# Mutating a nanobody against a bacterial DUF5678 domain-containing protein

The target, a DUF5678 domain-containing protein from bacteria: MTDKKRFLEKNSILIKEFDRYVLEHPAFANKIPDNALVVMHLEGDDEFNNWAKETAQSVAEKDNPIVYVTITELKPVRSRIEKLKLELAA

The starting nanobody, numbered sequentially rather than by an antibody scheme: QLQLVESGGGLVQAGGSLRLSCTASGSTHAMGWFRQGPGKEREFVAVIYFFNNFKYYVDSVKGRFTISRDNAKNTLYLQMNSLKSEDTAVYYCAAEGYDTYEFDYWGKGTRVTVSS

Here is the predicted structure of the unmutated complex.
Amino acid sequence: MTDKKRFLEKNSILIKEFDRYVLEHPAFANKIPDNALVVMHLEGDDEFNNWAKETAQSVAEKDNPIVYVTITELKPVRSRIEKLKLELAA
Amino acid sequence: QLQLVESGGGLVQAGGSLRLSCTASGSTHAMGWFRQGPGKEREFVAVIYFFNNFKYYVDSVKGRFTISRDNAKNTLYLQMNSLKSEDTAVYYCAAEGYDTYEFDYWGKGTRVTVSS
């Protein structure tokens, strides 16, 4: 797996986690400037953070304020199953 | 099922410009463009993440191509400037799966031919 593919994968994961966080914390959404380029950082992952910063700087448009969101802690992965039903066929 | 329909391909001279469009039947977190040149493997071109406006381009198109989206029309664009013969390919629109981190949905493609 190339470093670029690995970084894009991590970026997608963190963007989706931040999207969910903002949905659950609507007051936080007001702190994000309109049209912001939001750059995800994960504390402790310098290689990814440097890649994300450099990528954002290279593609930022003239009127996109750059905002850094550093995730300092992620919860462990847990099952998303809220309800289930087991049926035996036969 | 998310459906993607590309348009805007055609014949263009080297140094010219072309704008591709892709209309999506629904919402997704990220969309991108891939291309497959004659006798080559399909390769990544660009991606945009809609929630945070993050964009990423393959090095060979950086500075020449611009990916963007019109949220109101649910349409993804690829503005291609300073086209080169090596940009000749079928261009595919792609979208991430809803709970995946991979591109699971694909259009049928639109053909771009760059003549010298």
């Amino acid at each position: 797996m190339t470093d670029k593919k690995r970084f894009l994968e991590k970026n997608s994961i963190l963007i989706k986690e931040f999207d969910r966080y903002v949905l659950e914390h609507p007051a936080f959404a007001n702190k994000i400037p309109d049209n912001a380029l939001v750059v995800m950082h994960l504390e402790g992952d310098d290689e990814f953070n440097n890649w994300a910063k450099e990528t954002a700087q290279s593609v930022a448009e003239k009127d996109n304020p750059i905002v850094y969101v550093t995730i300092t802690e992620l919860k462990p992965v847990r099952s998303r199953i809220e309800k289930l039903k087991l049926e035996l066929a036969a | 099922q998310l459906q993607l329909v590309e348009s805007g391909g055609g014949l263009v001279q080297a140094g010219g410009s072309l704008r591709l469009s892709c209309t999506a039947s629904g919402s997704t977190h990220a969309m991108g463009w891939f291309r497959q040149g004659p006798g080559k493997e399909r390769e990544f071109v660009a991606v945009i993440y809609f929630f945070n406006n993050f964009k990423y381009y393959v090095d060979s198109v950086k500075g020449r191509f611009t990916i963007s989206r019109d949220n109101a029309k649910n349409t993804l664009y690829l503005q291609m400037n300073s086209l080169k013969s090596e940009d000749t390919a079928v261009y595919y629109c792609a979208a991430e799966g809803y709970d995946t981190y991979e591109f699971d949905y694909w259009g049928k493609g639109t053909r771009v031919t760059v003549s010298s």

Nothing here is measured: structures and effects on binding are all computed predictions.

## Mutant 1: Y49F/K55A

Scoring Y49F/K55A suggests far poorer binding than the starting design. Binder Y49 hydrogen-bonds to the backbone of target L8 and rests against S12 and I15, while binder K55 touches target V59 and forms a salt bridge with E61. The mutant lacks both the hydroxyl and the charge, and has no reliable pose to show which matters more. The start is kept.

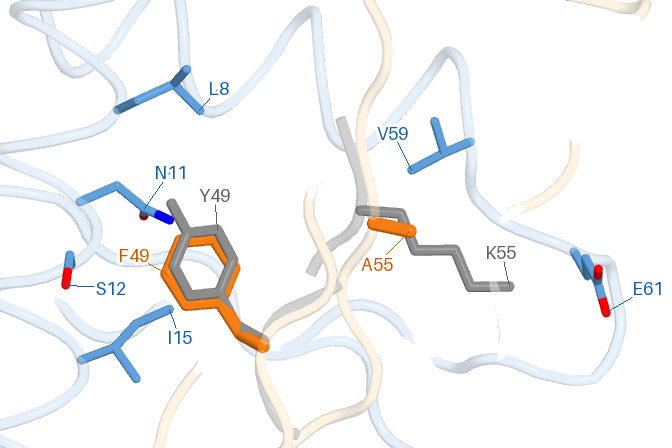
Y49F/K55A near target L8, S12, I15, V59 and E61, with old side chains gray, new ones orange and target residues blue. Only one of the repeated predictions is pictured each time, with dashes for its possible hydrogen bonds; the text follows the consensus of the predictions, so the two can differ.

## Mutant 2: E96D/Y98D

Given E96D/Y98D, the binder is expected to bind worse than the start. Binder E96 hydrogen-bonds to target S12 and pairs with the charge of K16, which binder Y98 only grazes. A shorter aspartate at 96 may not reach those partners, but the pose is uncertain and either mutation could be responsible.

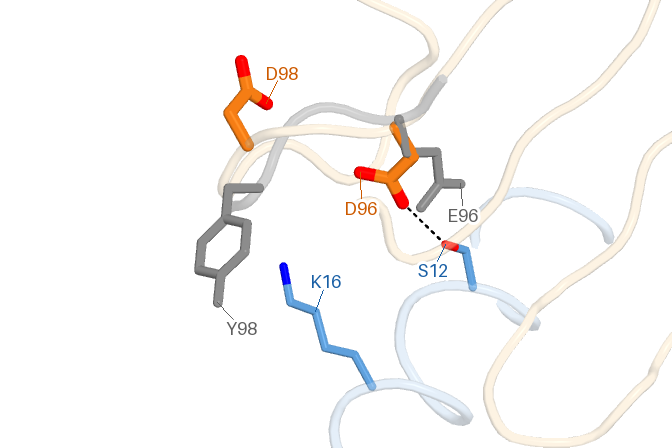
E96D/Y98D beside target S12 and K16.

## Mutant 3: F51R/T100Q

With F51R/T100Q introduced, predicted affinity falls. Binder F51 lies against target I15, F18, D19 and V22, and binder T100 makes a backbone hydrogen bond to target K16. A long, charged arginine may fit that largely hydrophobic patch poorly, though the mutant cannot be placed reliably and T100Q may contribute.

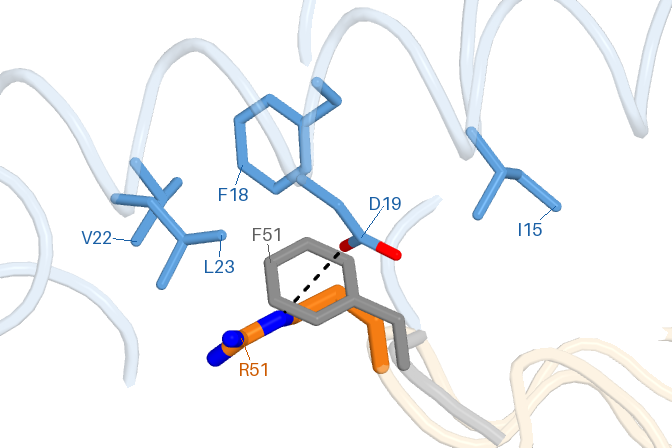
F51R among target I15, F18, D19 and V22.

## Mutant 4: F51H/Y56E

In the F51H/Y56E mutant, the modelled interaction weakens, and no clear pose emerges. Histidine makes position 51 more polar, while glutamate replaces a ring that sits against target K4, L8, W51 and T55. Losing that aromatic packing is one plausible cost of the pair.

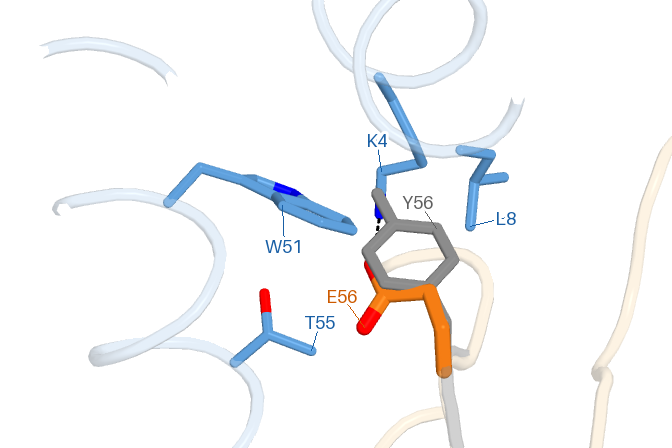
Y56E with target K4, L8, W51 and T55.

## Mutant 5: Y49H

Carrying Y49H, the binder is predicted to bind worse than the start. Its new contacts are uncertain, but histidine is probably too short to reproduce tyrosine's hydrogen bond to the target L8 backbone while also covering S12 and I15.

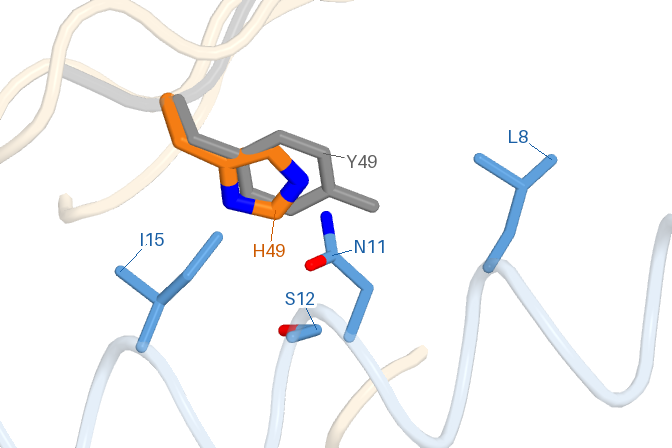
Y49H facing target L8, N11, S12 and I15.

## Mutant 6: N52I

On this prediction, N52I would make binding weaker. Binder N52 touches target I15 and strand residue V38, pairing with V38 backbone to backbone and also bonding to that backbone through its side chain. Isoleucine has no amide and its branching may disturb the pairing, although no dependable pose confirms this.

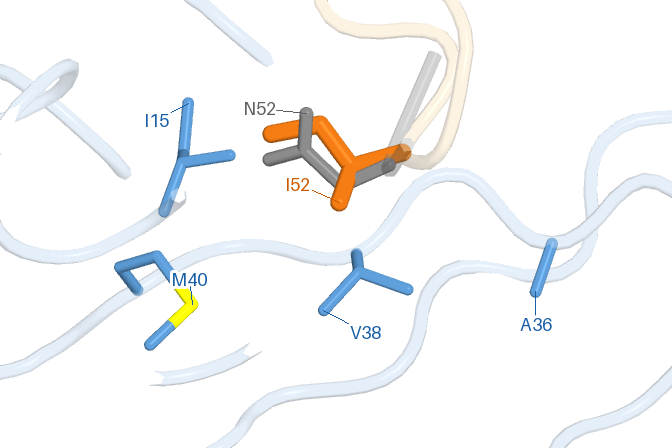
N52I near target I15, A36, V38 and M40.

## Mutant 7: Y56K

Scoring Y56K suggests poorer binding, with the pose unresolved. Lysine gives up the flat ring that meets target L8, W51 and T55, and could repel target K4. Lost packing would also fit the earlier mutant with glutamate here.

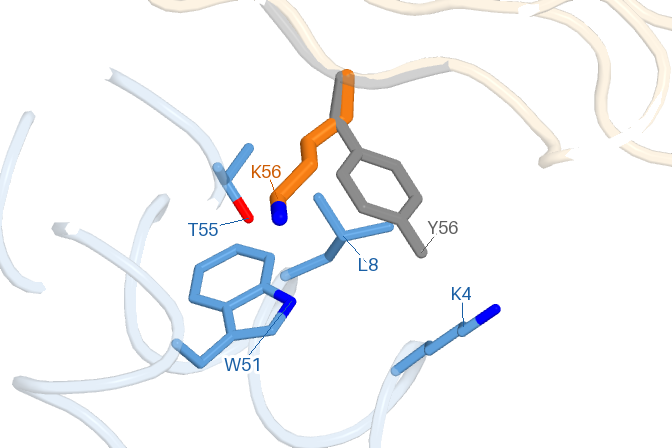
Y56K laid onto the earlier design's pose, with target K4, L8, W51 and T55.

## Mutant 8: Y49N/F54Q

Given Y49N/F54Q, the binder is expected to bind far worse, and it cannot be placed with confidence. Polar amides replace both the tyrosine that reaches target L8 and the phenylalanine nestled among target N11, L37, W51, A52 and T55. Together they probably sacrifice much hydrophobic contact.

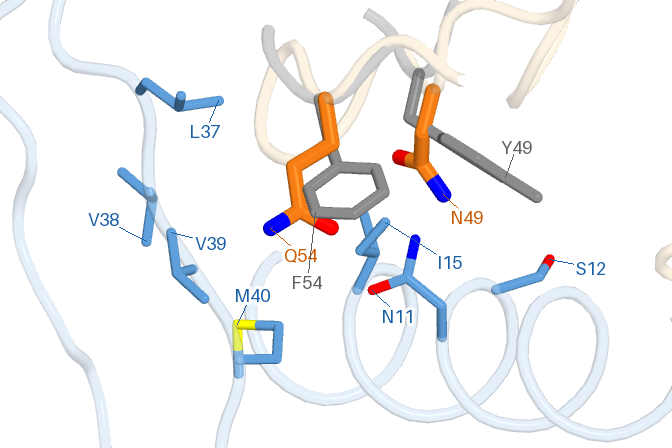
Y49N/F54Q laid onto the earlier design's pose, near target N11, S12, I15 and L37.

## Mutant 9: F54M

With F54M introduced, predicted affinity falls sharply and the pose becomes uncertain. Methionine is still hydrophobic, so the pocket between target strand residue L37 and helix residues W51, A52 and T55 seems to need the shape of a rigid ring. The start remains the best design so far.

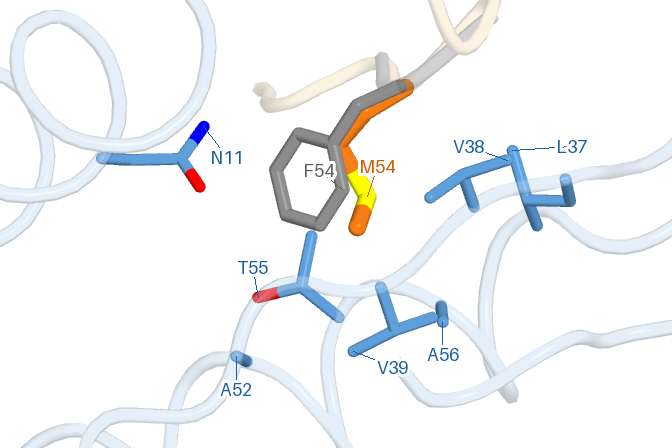
F54M among target N11, L37, A52 and T55.

## Mutant 10: F51S/E102Y

In the F51S/E102Y mutant, the modelled interaction is greatly strengthened. Binder S51 trades phenylalanine's packing for a hydrogen bond to target D19. At 102, a glutamate close to the like charge of target E9 becomes a tyrosine lying against K5 and E9, which plausibly relieves repulsion.

Elsewhere, binder H29 gains contacts with target S12 and I15, and binder G97 a backbone hydrogen bond to target K16. Binder D59 loses its salt bridge to target K4, and binder Y101 its packing against K16. Both mutations carry forward.

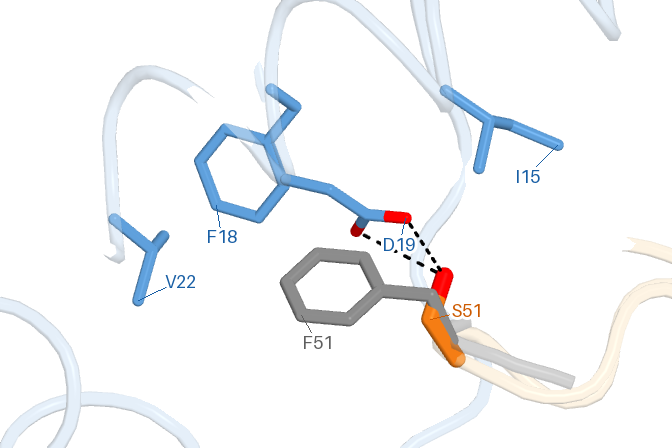
F51S beside target I15, F18, D19 and V22.

## Mutant 11: H29F

Carrying H29F, the binder is predicted to bind better than the best design so far. Histidine hydrogen-bonds to target S12 and touches I15 and K16, whereas phenylalanine lies across all three. Binder Y98 also gains a backbone hydrogen bond to target K16. Covering this helix face appears to be worth more than histidine's polar contact, and H29F is kept.

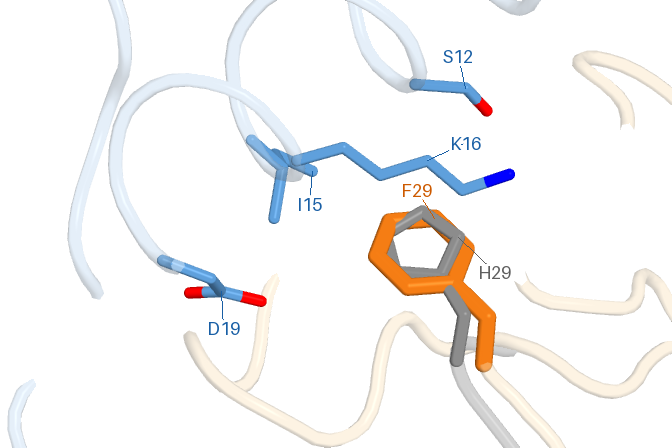
H29F against target S12, I15, K16 and D19.

## Mutant 12: Y49F/N52D

On this prediction, Y49F/N52D would make binding much weaker. Both positions keep their packing, and the backbone pairing with target V38 survives. However, neither new side chain can donate a hydrogen bond, and the side-chain bonds to the target backbone at L8 and V38 disappear, a likely cause. Binder Y101 and Y102 also lose contact with target I13 and E9, respectively.

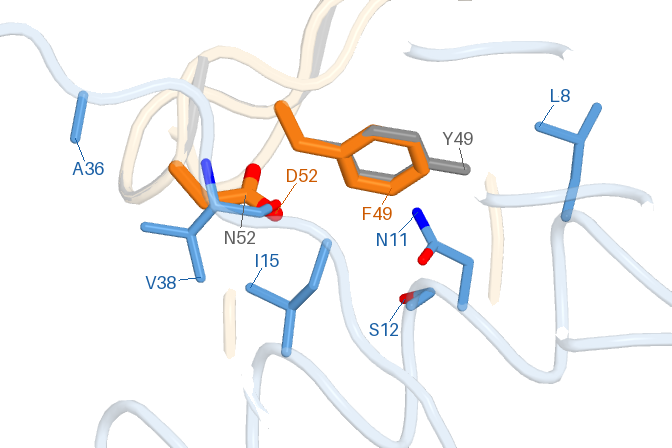
Y49F/N52D with target L8, S12, I15 and V38.

## Mutant 13: N53G

Scoring N53G suggests poorer binding. Binder N53 hydrogen-bonds to the backbone of target loop residue A36, while glycine merely brushes target L37. The missing bond, and perhaps a floppier binder loop, could explain the loss. N53 stays.

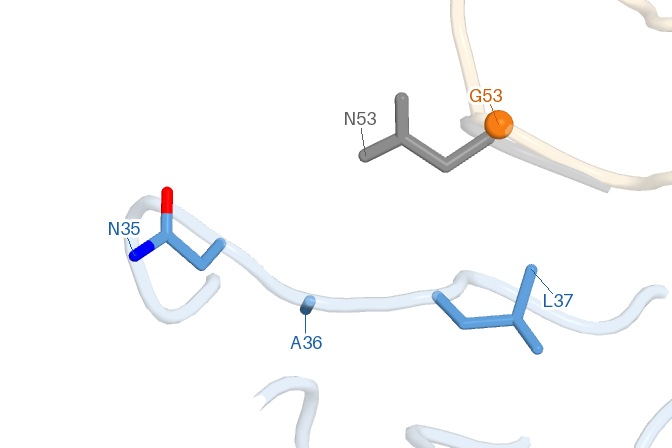
N53G near target N35, A36 and L37.

## Mutant 14: T28A/Y101N

Given T28A/Y101N, the binder is expected to bind better. Position 28 makes no lasting contact with the target before or after. Binder Y101 touches target I13 and K16, and asparagine keeps only I13. Binder Y56 also loses contact with target L8, and binder Y98 its bond to K16. These contacts do not explain the gain, but both mutations carry forward.

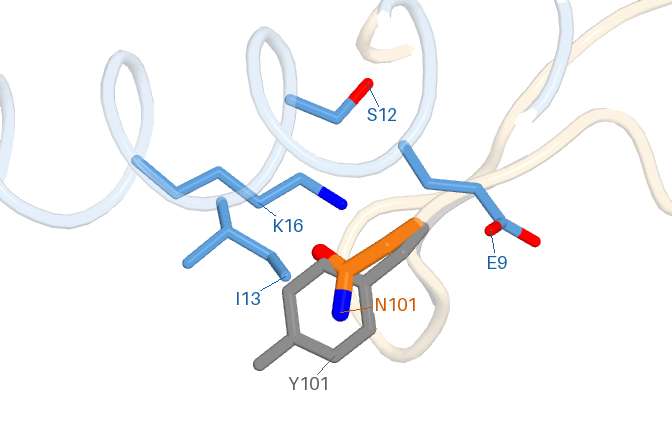
Y101N beside target E9, S12, I13 and K16.

## Mutant 15: S51F

With S51F introduced, predicted affinity falls. The restored ring again covers target I15, F18, D19 and V22, and binder Y56 regains target L8. However, the hydrogen bond to D19 goes, as does binder F29's contact with target S12. This single reversal suggests that a small hydrogen-bond donor suits the spot better, and S51 stays.

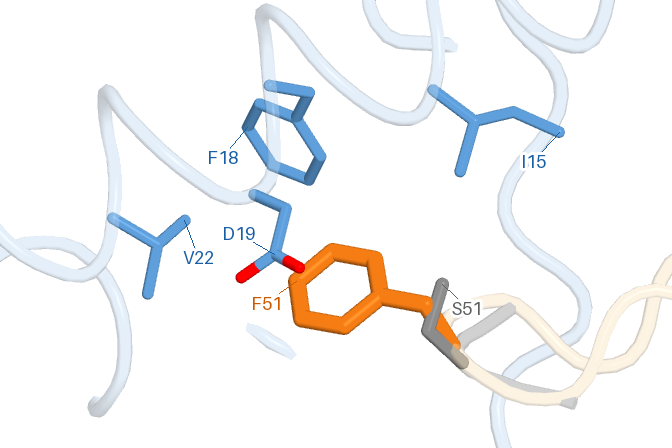
S51F among target I15, F18, D19 and V22.

## Mutant 16: F29E

In the F29E mutant, the modelled interaction is greatly weakened. Glutamate still touches target K16, but gives up S12 and I15 and brings negative charge close to D19. Binder F54 loses target A52, while binder Y56 picks up target L8. Lost packing and repulsion are both plausible causes.

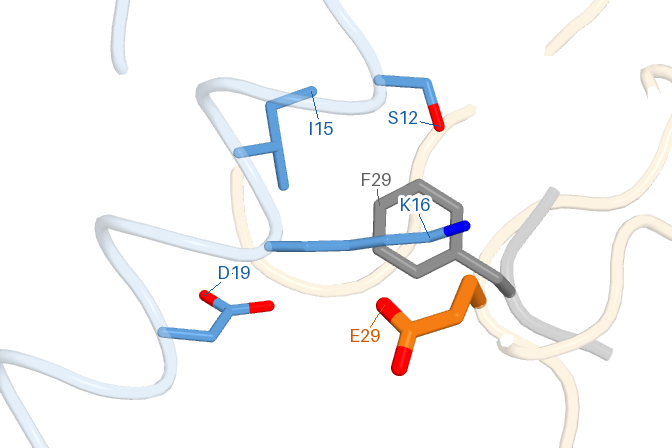
F29E facing target S12, I15, K16 and D19.

## Mutant 17: F29Q

Carrying F29Q, the binder is predicted to bind far worse than the best design so far. Glutamine hydrogen-bonds to target S12 and K16 but leaves I15 uncovered. Binder K55, Y56 and D59 gain contacts, while binder G97 and Y102 lose some. Since a neutral side chain also fares badly, the missing ring is a likelier explanation than charge alone.

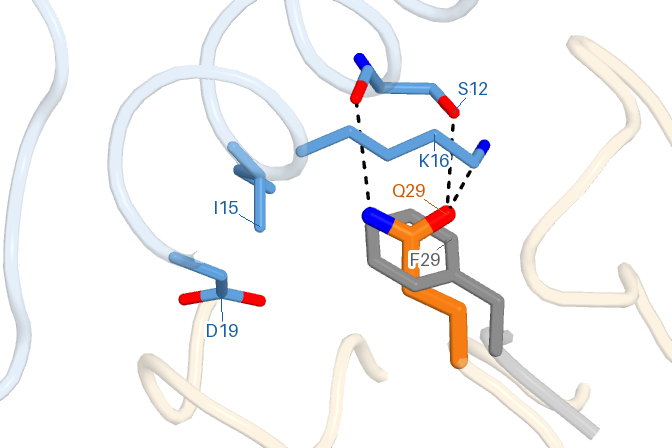
F29Q with target S12, I15, K16 and D19.

## Mutant 18: Y49F/Y102E

On this prediction, Y49F/Y102E would make binding weaker. Binder F49 keeps its packing but cannot bond to the target L8 backbone. Binder E102 exchanges contact with target K5, L8 and E9 for a like charge near E9. Either change could hurt, despite new contacts from binder Y56 to target L8 and binder N101 to target S12. Neither is kept.

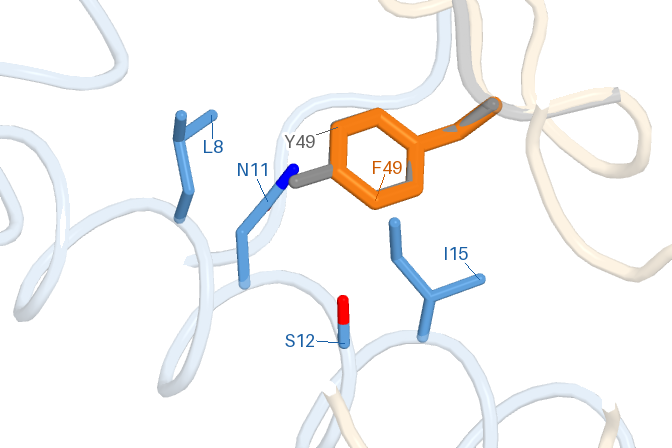
Y49F near target L8, N11, S12 and I15.

## What this target wants from a binder

The best design overall carries T28A/H29F/F51S/Y101N/E102Y. Its interface is confidently modelled, and it is predicted to bind far better than the start.

Its sequence: QLQLVESGGGLVQAGGSLRLSCTASGSAFAMGWFRQGPGKEREFVAVIYFSNNFKYYVDSVKGRFTISRDNAKNTLYLQMNSLKSEDTAVYYCAAEGYDTNYFDYWGKGTRVTVSS

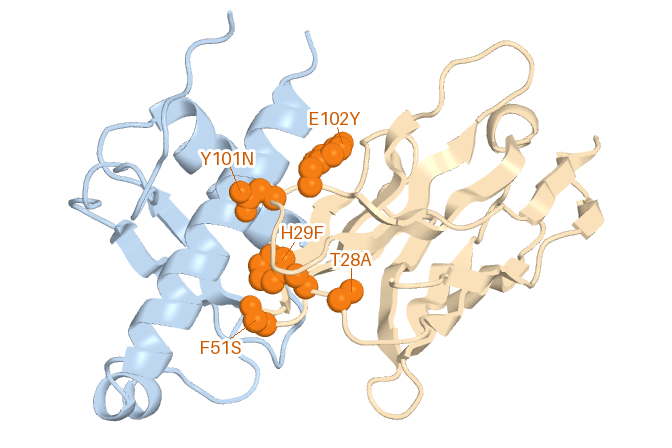
The final complex, with the target pale blue, the binder pale orange and side chains that differ from the start as orange spheres.

The predictions favor aromatic rings against the target's helices. Binder F29 covers target S12, I15 and K16; binder F54 sits among target L37, W51, A52 and T55; and binder Y56 meets target K4, W51 and T55.

They also favor well-placed hydrogen-bond donors. Binder Y49, N52 and N53 reach the target backbone at L8, V38 and A36, respectively, and a small serine at 51 reaches target D19. Binder E96, which pairs with target K16, and binder Y102, which lies along target K5, L8 and E9, look worth keeping, although like A28 and N101 they are tested only in double mutants.

The predictions argue against glutamate or glutamine at binder position 29, flexible replacements for the rings at 54 and 56, removing the donors at 49, 52 and 53, and placing acidic side chains beside target E9 or D19.